# A nanobody against a (2Fe-2S)-binding protein from Solitalea

Target, the Solitalea (2Fe-2S)-binding protein: MAEKWIRIDSIEWIKTDVAQNYSIGISIINGRKVCIVKTGEELHAVQNSCPHAGGNLSHGWMEENMLICPIHRHKYNLLTGRGAEQQGDCLKTYELKQTDEGVFIKFTRSFLNPFNWFK

Starting nanobody, numbered sequentially along the chain: QVQLQESGGGLVQAGGSLRLSCTVSGRTSGTSEMGWFRQAAGKGREFVAAMGSILGRTYHTDSVKGRFTISKDSAKNTMYLQMNSLKPEDTAVYYCAHINLFYTPYDVDGADNWGQGTQVTVSS

Computed backbone of the complex, before any changes:
Amino acid sequence: MAEKWIRIDSIEWIKTDVAQNYSIGISIINGRKVCIVKTGEELHAVQNSCPHAGGNLSHGWMEENMLICPIHRHKYNLLTGRGAEQQGDCLKTYELKQTDEGVFIKFTRSFLNPFNWFK
Amino acid sequence: QVQLQESGGGLVQAGGSLRLSCTVSGRTSGTSEMGWFRQAAGKGREFVAAMGSILGRTYHTDSVKGRFTISKDSAKNTMYLQMNSLKPEDTAVYYCAHINLFYTPYDVDGADNWGQGTQVTVSS
């Protein structure tokens, strides 16, 4: 009810770095662009729009575990979504599972505005 | 299961042109990257060109850039490879293939479903 597993039907891989063993691609799931990163044999999914200025994270690159936005080079930890120390922002991450029937991404309902909870 | 059928191969003189077609039927999970590969006699299969399913970006191996153009007709479920300025070294069996979600379009090991192939022969 609050969570839904959706099959990823396609990924368009945009960048592959053989030396650092990663690939970055994009998928569309429920009309939403999702950035997909493959590190080794692991897949990670994050929001495609950079929280800073709305840049395309799928057109960025990786430095170690940090996904770098191509616009202003803001950095986000791929595993936690946390921005670098001086950024004060966070990248939404999505839970993935790989099964014999395919790769699935977990979507949650948008949080209601939490500001209203303090009334 | 994706089903793939190539057509349009043949014999052509150097400098000539051919247009290959790949008709796709069936559905698979990850109806994603489709690509063209080729195999010259005595060699392994190699990547030629691919087109992404999300952004429609095209990818070409260096030796065919500027000469080959990949395109897609979604209404006909057909992918095309327009091959211009053909050279004898382009002689090969050309395959279309479906690329597994976990692989980039450049990786021949990522092809999980292949057509039968169509022969292209370029005479000097």

All structures and binding outcomes described here were computed, and none was measured.

## The edge of CDR2 and the base of CDR3

The first mutant changed tyrosine 59 to phenylalanine in CDR2, where the tyrosine hydrogen-bonded to the backbone of target Trp13. Following this mutation, the binder was predicted to bind less tightly than the template, meaning the best design so far, here the starting one. No reliable pose emerged. Phenylalanine lacks only the hydroxyl, so that group's hydrogen bond probably mattered.

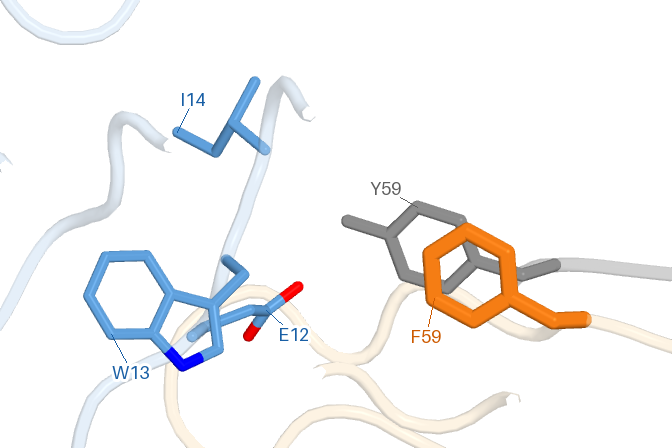
Tyrosine 59 to phenylalanine near target Glu12, Trp13 and Ile14, with the old side chain gray, the new one orange and the target blue. Throughout, dashed lines are the polar contacts of just the one model drawn; the text counts only contacts that most of the models share.

Arginine 57 to serine was paired with leucine 101 to alanine. Arg57 made a backbone hydrogen bond to target Glu12 and rested on Ile14, while Leu101, in CDR3, lay against target Ser10 and Ile11 and made a backbone hydrogen bond to Trp13. The pair amounted to a predicted loss for binding, and its placement was uncertain. Shorter side chains may have left gaps, though neither could be blamed individually.

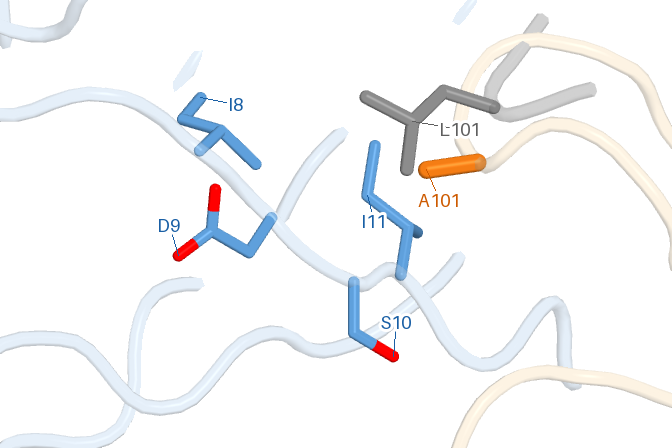
Leucine 101 to alanine beside target Asp9, Ser10 and Ile11.

## CDR1 and the surface around target Trp13

Glycine 30 to proline altered a CDR1 residue that only grazed target Ile8, Asp9 and Ser10. When introduced, it had about no effect on predicted binding, and the template was retained. The proline made no lasting contact, suggesting a peripheral position that tolerated a stiffer backbone.

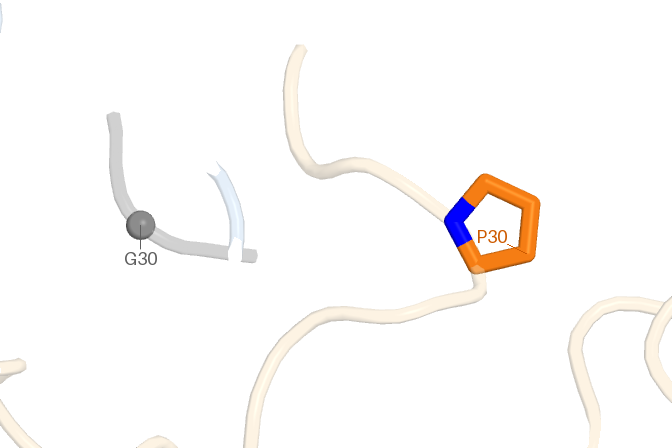
Glycine 30 to proline, with the old binder laid onto the new pose and no target residue close enough to draw.

Next came tyrosine 103 to serine, at a CDR3 residue that made a backbone hydrogen bond to target Trp13. The resulting binder was expected to bind more tightly and became the template. Serine merely brushed Trp13, so the contacts did not explain the gain. A smaller side chain may have let the loop settle more easily.

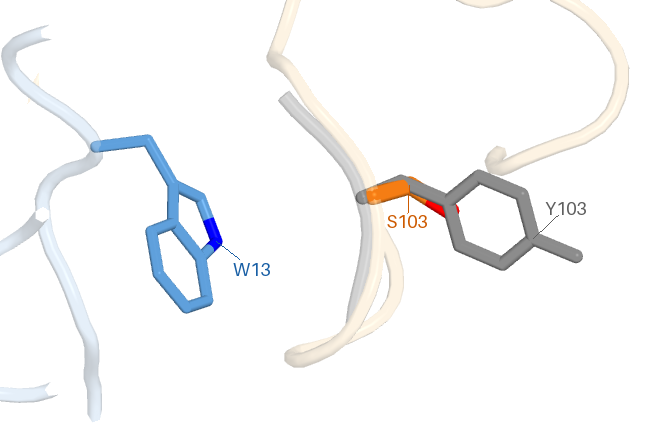
Tyrosine 103 to serine beside target Trp13.

## The CDR2 loop around target Glu12

Leucine 55 to histidine accompanied serine 103 to tryptophan. Leu55 made a backbone hydrogen bond to target Glu12 and nestled against Glu12, Ile14 and Ile26, whereas Ser103 skimmed Trp13. The computed result was a large loss, with no dependable pose. A polar ring among isoleucines or renewed bulk at binder position 103 could each have been responsible.

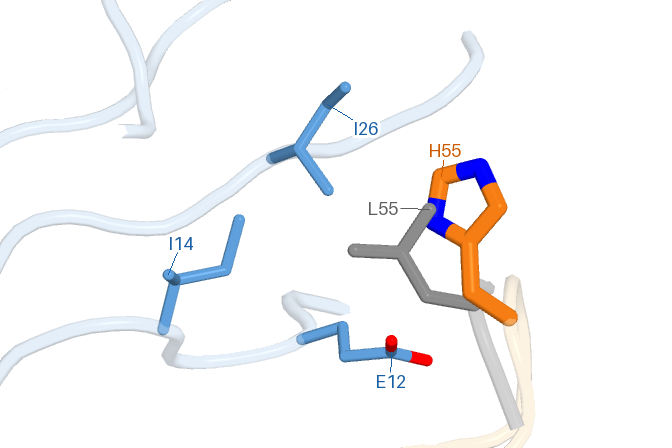
Leucine 55 to histidine near target Glu12, Ile14 and Ile26.

Glycine 52 to glutamine added a side chain where the binder lightly touched target Glu12. It severely impaired predicted binding, and the mutant could not be placed with confidence. The neighbouring CDR2 backbone hydrogen-bonded to Glu12, and that arrangement probably needed glycine's small size or conformational freedom.

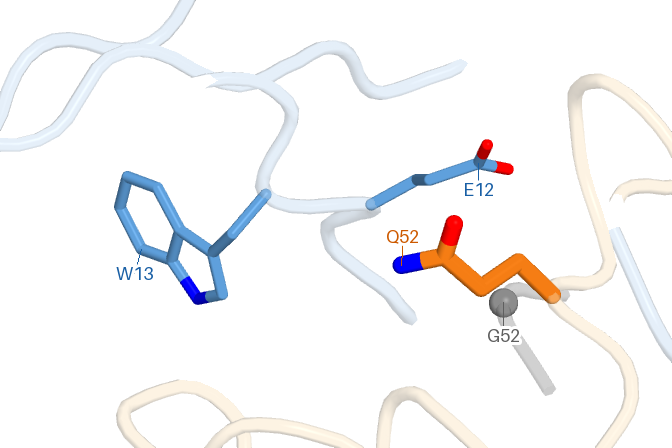
Glycine 52 to glutamine near target Glu12 and Trp13.

## Hydrophobic contacts of CDR3 and CDR2

Arginine 57 to threonine was combined with phenylalanine 102 to leucine. In this template Arg57 lay on target Ile14, and Phe102 on target Leu43 and Val103. Following these mutations, tighter binding was predicted, and both were carried forward. Thr57 hydrogen-bonded to Glu12 through both backbone and side chain, while Leu102 kept the Leu43 contact. A short hydroxyl-bearing residue plausibly suited the carboxylate, but this mutant could not apportion the credit.

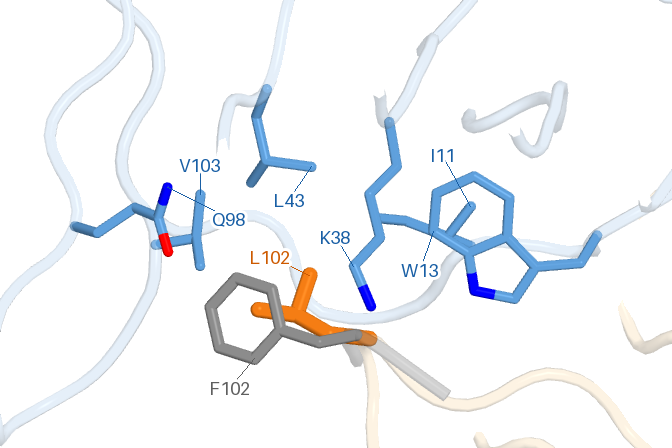
Phenylalanine 102 to leucine among target Ile11, Trp13, Leu43 and Val103.

Leucine 102 to valine then shortened the residue resting on target Leu43. This was a large loss in predicted binding and left no convincing pose. Valine is also hydrophobic, but it branches nearer the backbone and probably could not reach as far into the patch.

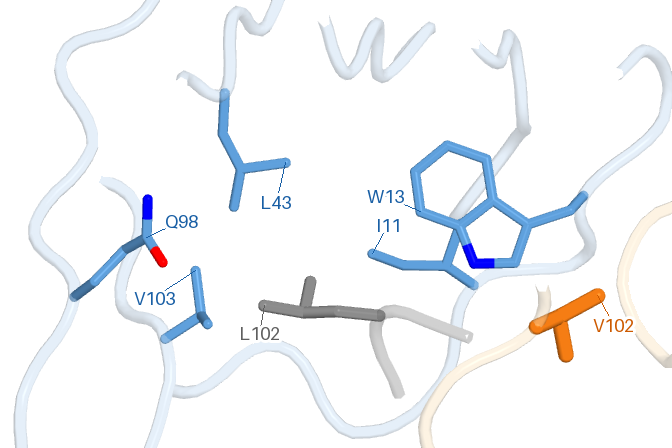
Leucine 102 to valine, laid onto the earlier design's pose, near target Trp13, Leu43 and Val103.

Isoleucine 54 to valine trimmed a CDR2 residue that sat against target Glu12, Ile26, Ser27 and Ile28, with a backbone hydrogen bond to Glu12. It improved predicted binding and entered the template. Valine kept those contacts and added target Ser10 and Ile11. Binder Thr31 gained backbone-to-backbone hydrogen bonds with target Asp9 and Ile11, and binder Thr28 a backbone hydrogen bond to target Arg7.

In exchange, binder Glu33 left target Ile11, binder Leu55 left target Ile14, and binder Ser53 lost a hydrogen bond to target Ser10. Removing a methyl group apparently allowed a closer fit, with CDR1 aligned along the target's backbone.

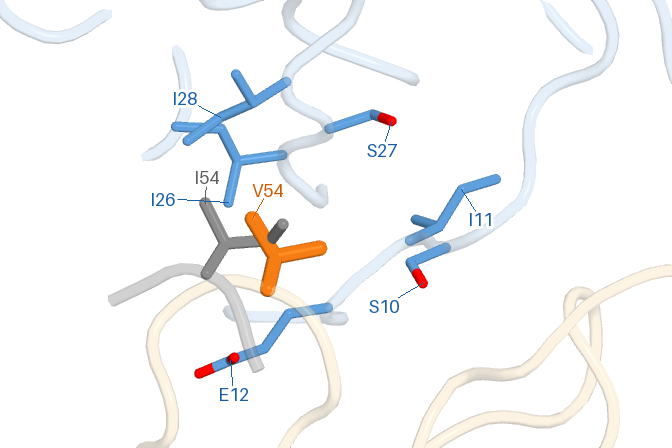
Isoleucine 54 to valine amid target Ser10, Ile11, Glu12, Ile26, Ser27 and Ile28.

Glycine 52 to threonine came with leucine 55 to valine. Gly52 grazed target Glu12, while Leu55 contacted Glu12 and Ile26 and made a backbone hydrogen bond to Glu12. The mutant was expected to bind far less tightly and had no trustworthy pose. The glutamine result cast suspicion on position 52, although valine's shorter reach may also have contributed.

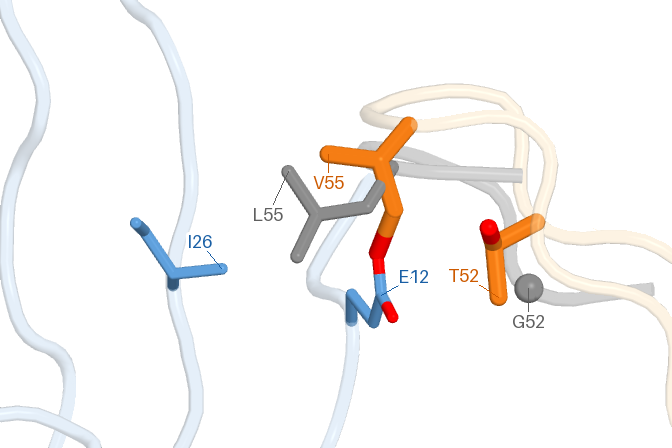
Leucine 55 to valine and glycine 52 to threonine near target Glu12 and Ile26.

Leucine 102 to phenylalanine restored the original residue where leucine now touched target Leu43 and Val103. The prediction was a large loss for binding. Phenylalanine retained both partners and added target Gln98, so broader contact did not mean a better fit. With valine also disfavored, the patch seemed to select for leucine's shape, which may have contributed to the earlier paired gain.

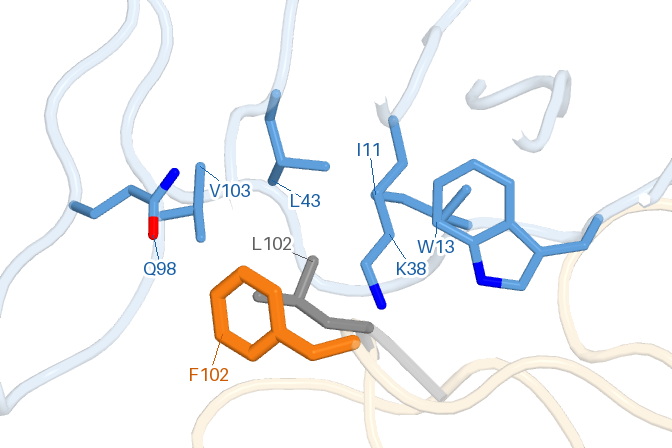
Leucine 102 to phenylalanine near target Leu43, Gln98 and Val103.

## The CDR1 rim

Serine 32 to alanine removed a hydroxyl from a residue in marginal contact with target Ile11, Glu12 and Trp13. It impaired predicted binding and was not kept. Alanine held no steady contact, binder Thr31 lost its backbone bond to target Ile11, and binder Pro105 left target Trp13, although binder Tyr59 gained a hydrogen bond to the Trp13 backbone. The cost may have come from a shift in CDR1.

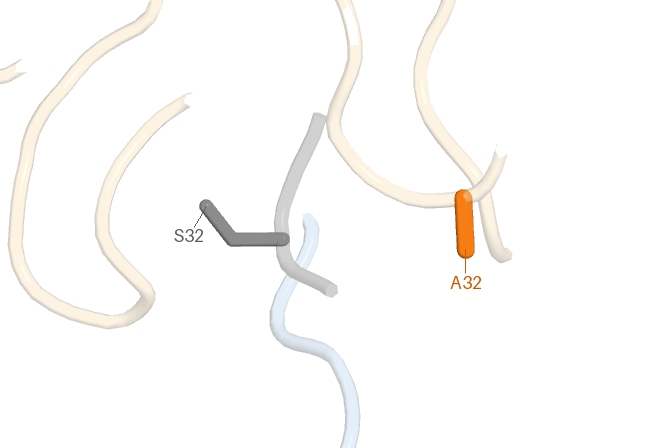
Serine 32 to alanine, with the old binder laid onto the new pose and no target residue near enough to draw.

Glutamate 33 to serine changed a residue that had no persistent target contact in this template. Afterwards the binder was predicted to bind more tightly, and it became the template. Serine made no steady contact either, and the binder's Thr28 and Pro105 lost their interactions with target Arg7 and Trp13, respectively. The contacts offered no explanation, but Glu33 had lain close to target Glu12 in the starting design, so relief of charge repulsion was plausible.

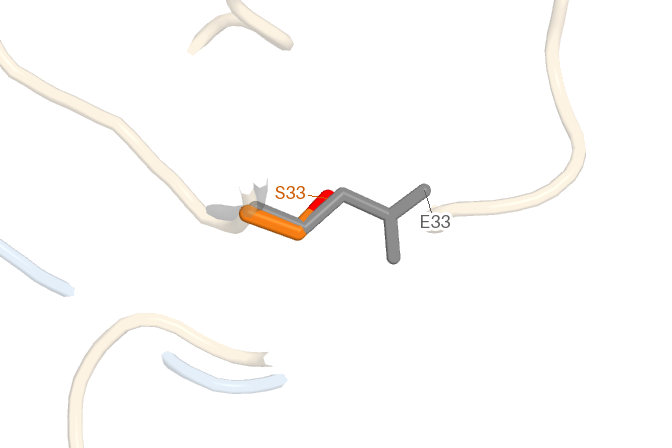
Glutamate 33 to serine, with no target residue close enough to draw.

## CDR2 and CDR1 along target Ser10 to Trp13

Serine 53 to threonine was joined with leucine 55 to tyrosine. Ser53 skimmed target Ser10, Ile11 and Glu12, and Leu55 retained its Glu12 backbone bond and its contacts with Glu12 and Ile26. Together they were a predicted loss. Thr53 remained marginal, Tyr55 added target Ile14, and binder Thr28 regained its bond to target Arg7, but binder Val54 withdrew from target Ser10 and Ile11. Added bulk at either position may have displaced the valine.

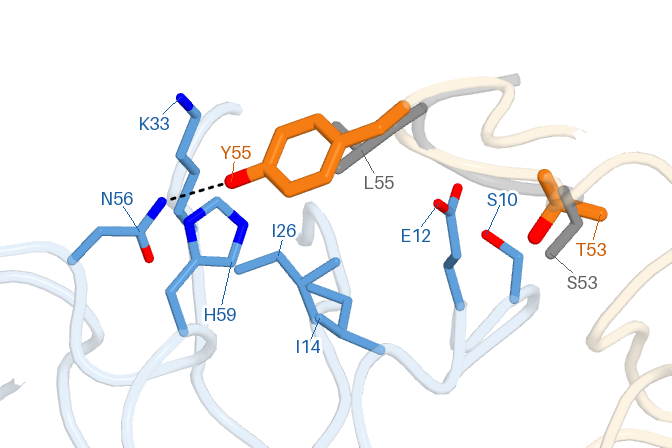
Leucine 55 to tyrosine and serine 53 to threonine near target Ser10, Glu12, Ile14 and Ile26.

Serine 32 to alanine was tried again, now beside Ser33, with Ser32 still brushing target Ile11, Glu12 and Trp13. It left predicted binding about unchanged, and the template stood. Alanine preserved those light contacts, and binder Thr28 gained the backbone bond to target Arg7. The earlier penalty therefore seemed to depend on context, such as the residue at position 33.

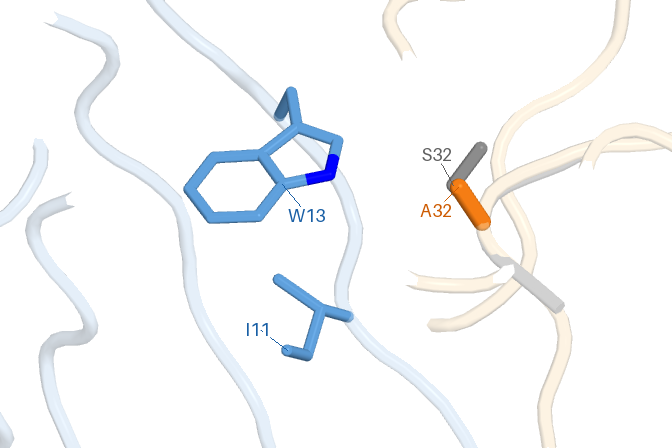
Serine 32 to alanine beside target Ile11 and Trp13.

Glycine 52 to asparagine placed a short amide at the position grazing target Glu12. Following this mutation, binding was predicted to be far weaker. Asparagine pressed against Glu12, and binder Val54 lost its backbone hydrogen bond to that residue. As was likely with glutamine and threonine, a side chain here appeared to disturb the loop's hold on the glutamate.

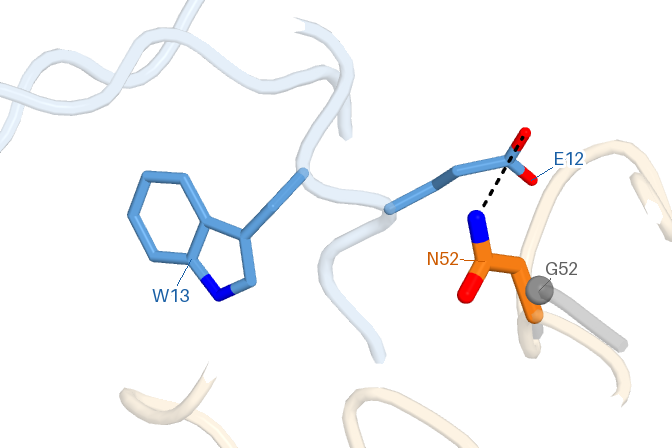
Glycine 52 to asparagine near target Glu12 and Trp13.

## What the target wants from a binder

The best design was the template produced by glutamate 33 to serine, which also carried Val54, Thr57, Leu102 and Ser103. It was predicted to bind far better than the starting nanobody, with a confidently modelled interface.

Final nanobody: QVQLQESGGGLVQAGGSLRLSCTVSGRTSGTSSMGWFRQAAGKGREFVAAMGSVLGTTYHTDSVKGRFTISKDSAKNTMYLQMNSLKPEDTAVYYCAHINLLSTPYDVDGADNWGQGTQVTVSS

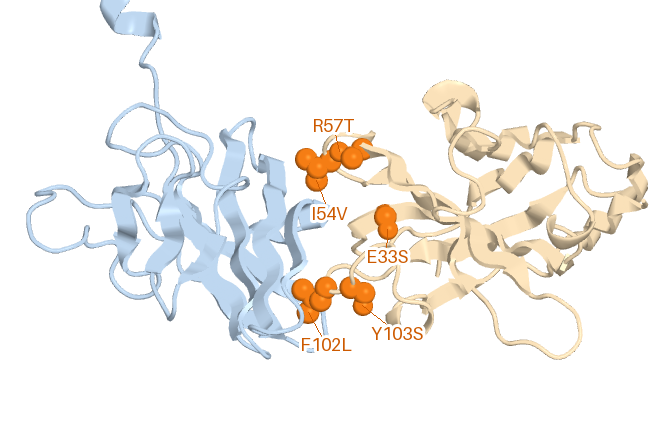
The final complex, with the target pale blue, the binder pale orange and the side chains that differ from the start as orange spheres.

The predictions favored a CDR2 loop that cradled target Glu12 through the backbone of residues 54 to 57 and the hydroxyl of Thr57. They preferred glycine at binder position 52, compact valine at 54 against target Ile26 and Ile28, and tyrosine at 59 to reach the backbone of target Trp13. Binder Thr31 added backbone pairing with target Asp9 and Ile11.

In CDR3, they favored leucine at 102 against target Leu43 and small serine at 103. Binder Leu101, on target Ser10, Ile11 and Val103, and binder Leu55, on target Glu12 and Ile26, also seemed worth keeping, although both were only changed in paired mutants. Neutral serine suited position 33, while 30 and, depending on context, 32 tolerated change.

The predictions argued against adding a side chain at binder position 52, removing the hydroxyl at 59, keeping glutamate at 33, or using valine or phenylalanine at 102. Overall, they favored side chains sized to preserve the backbone hydrogen bonds over ones that simply touched more of the target.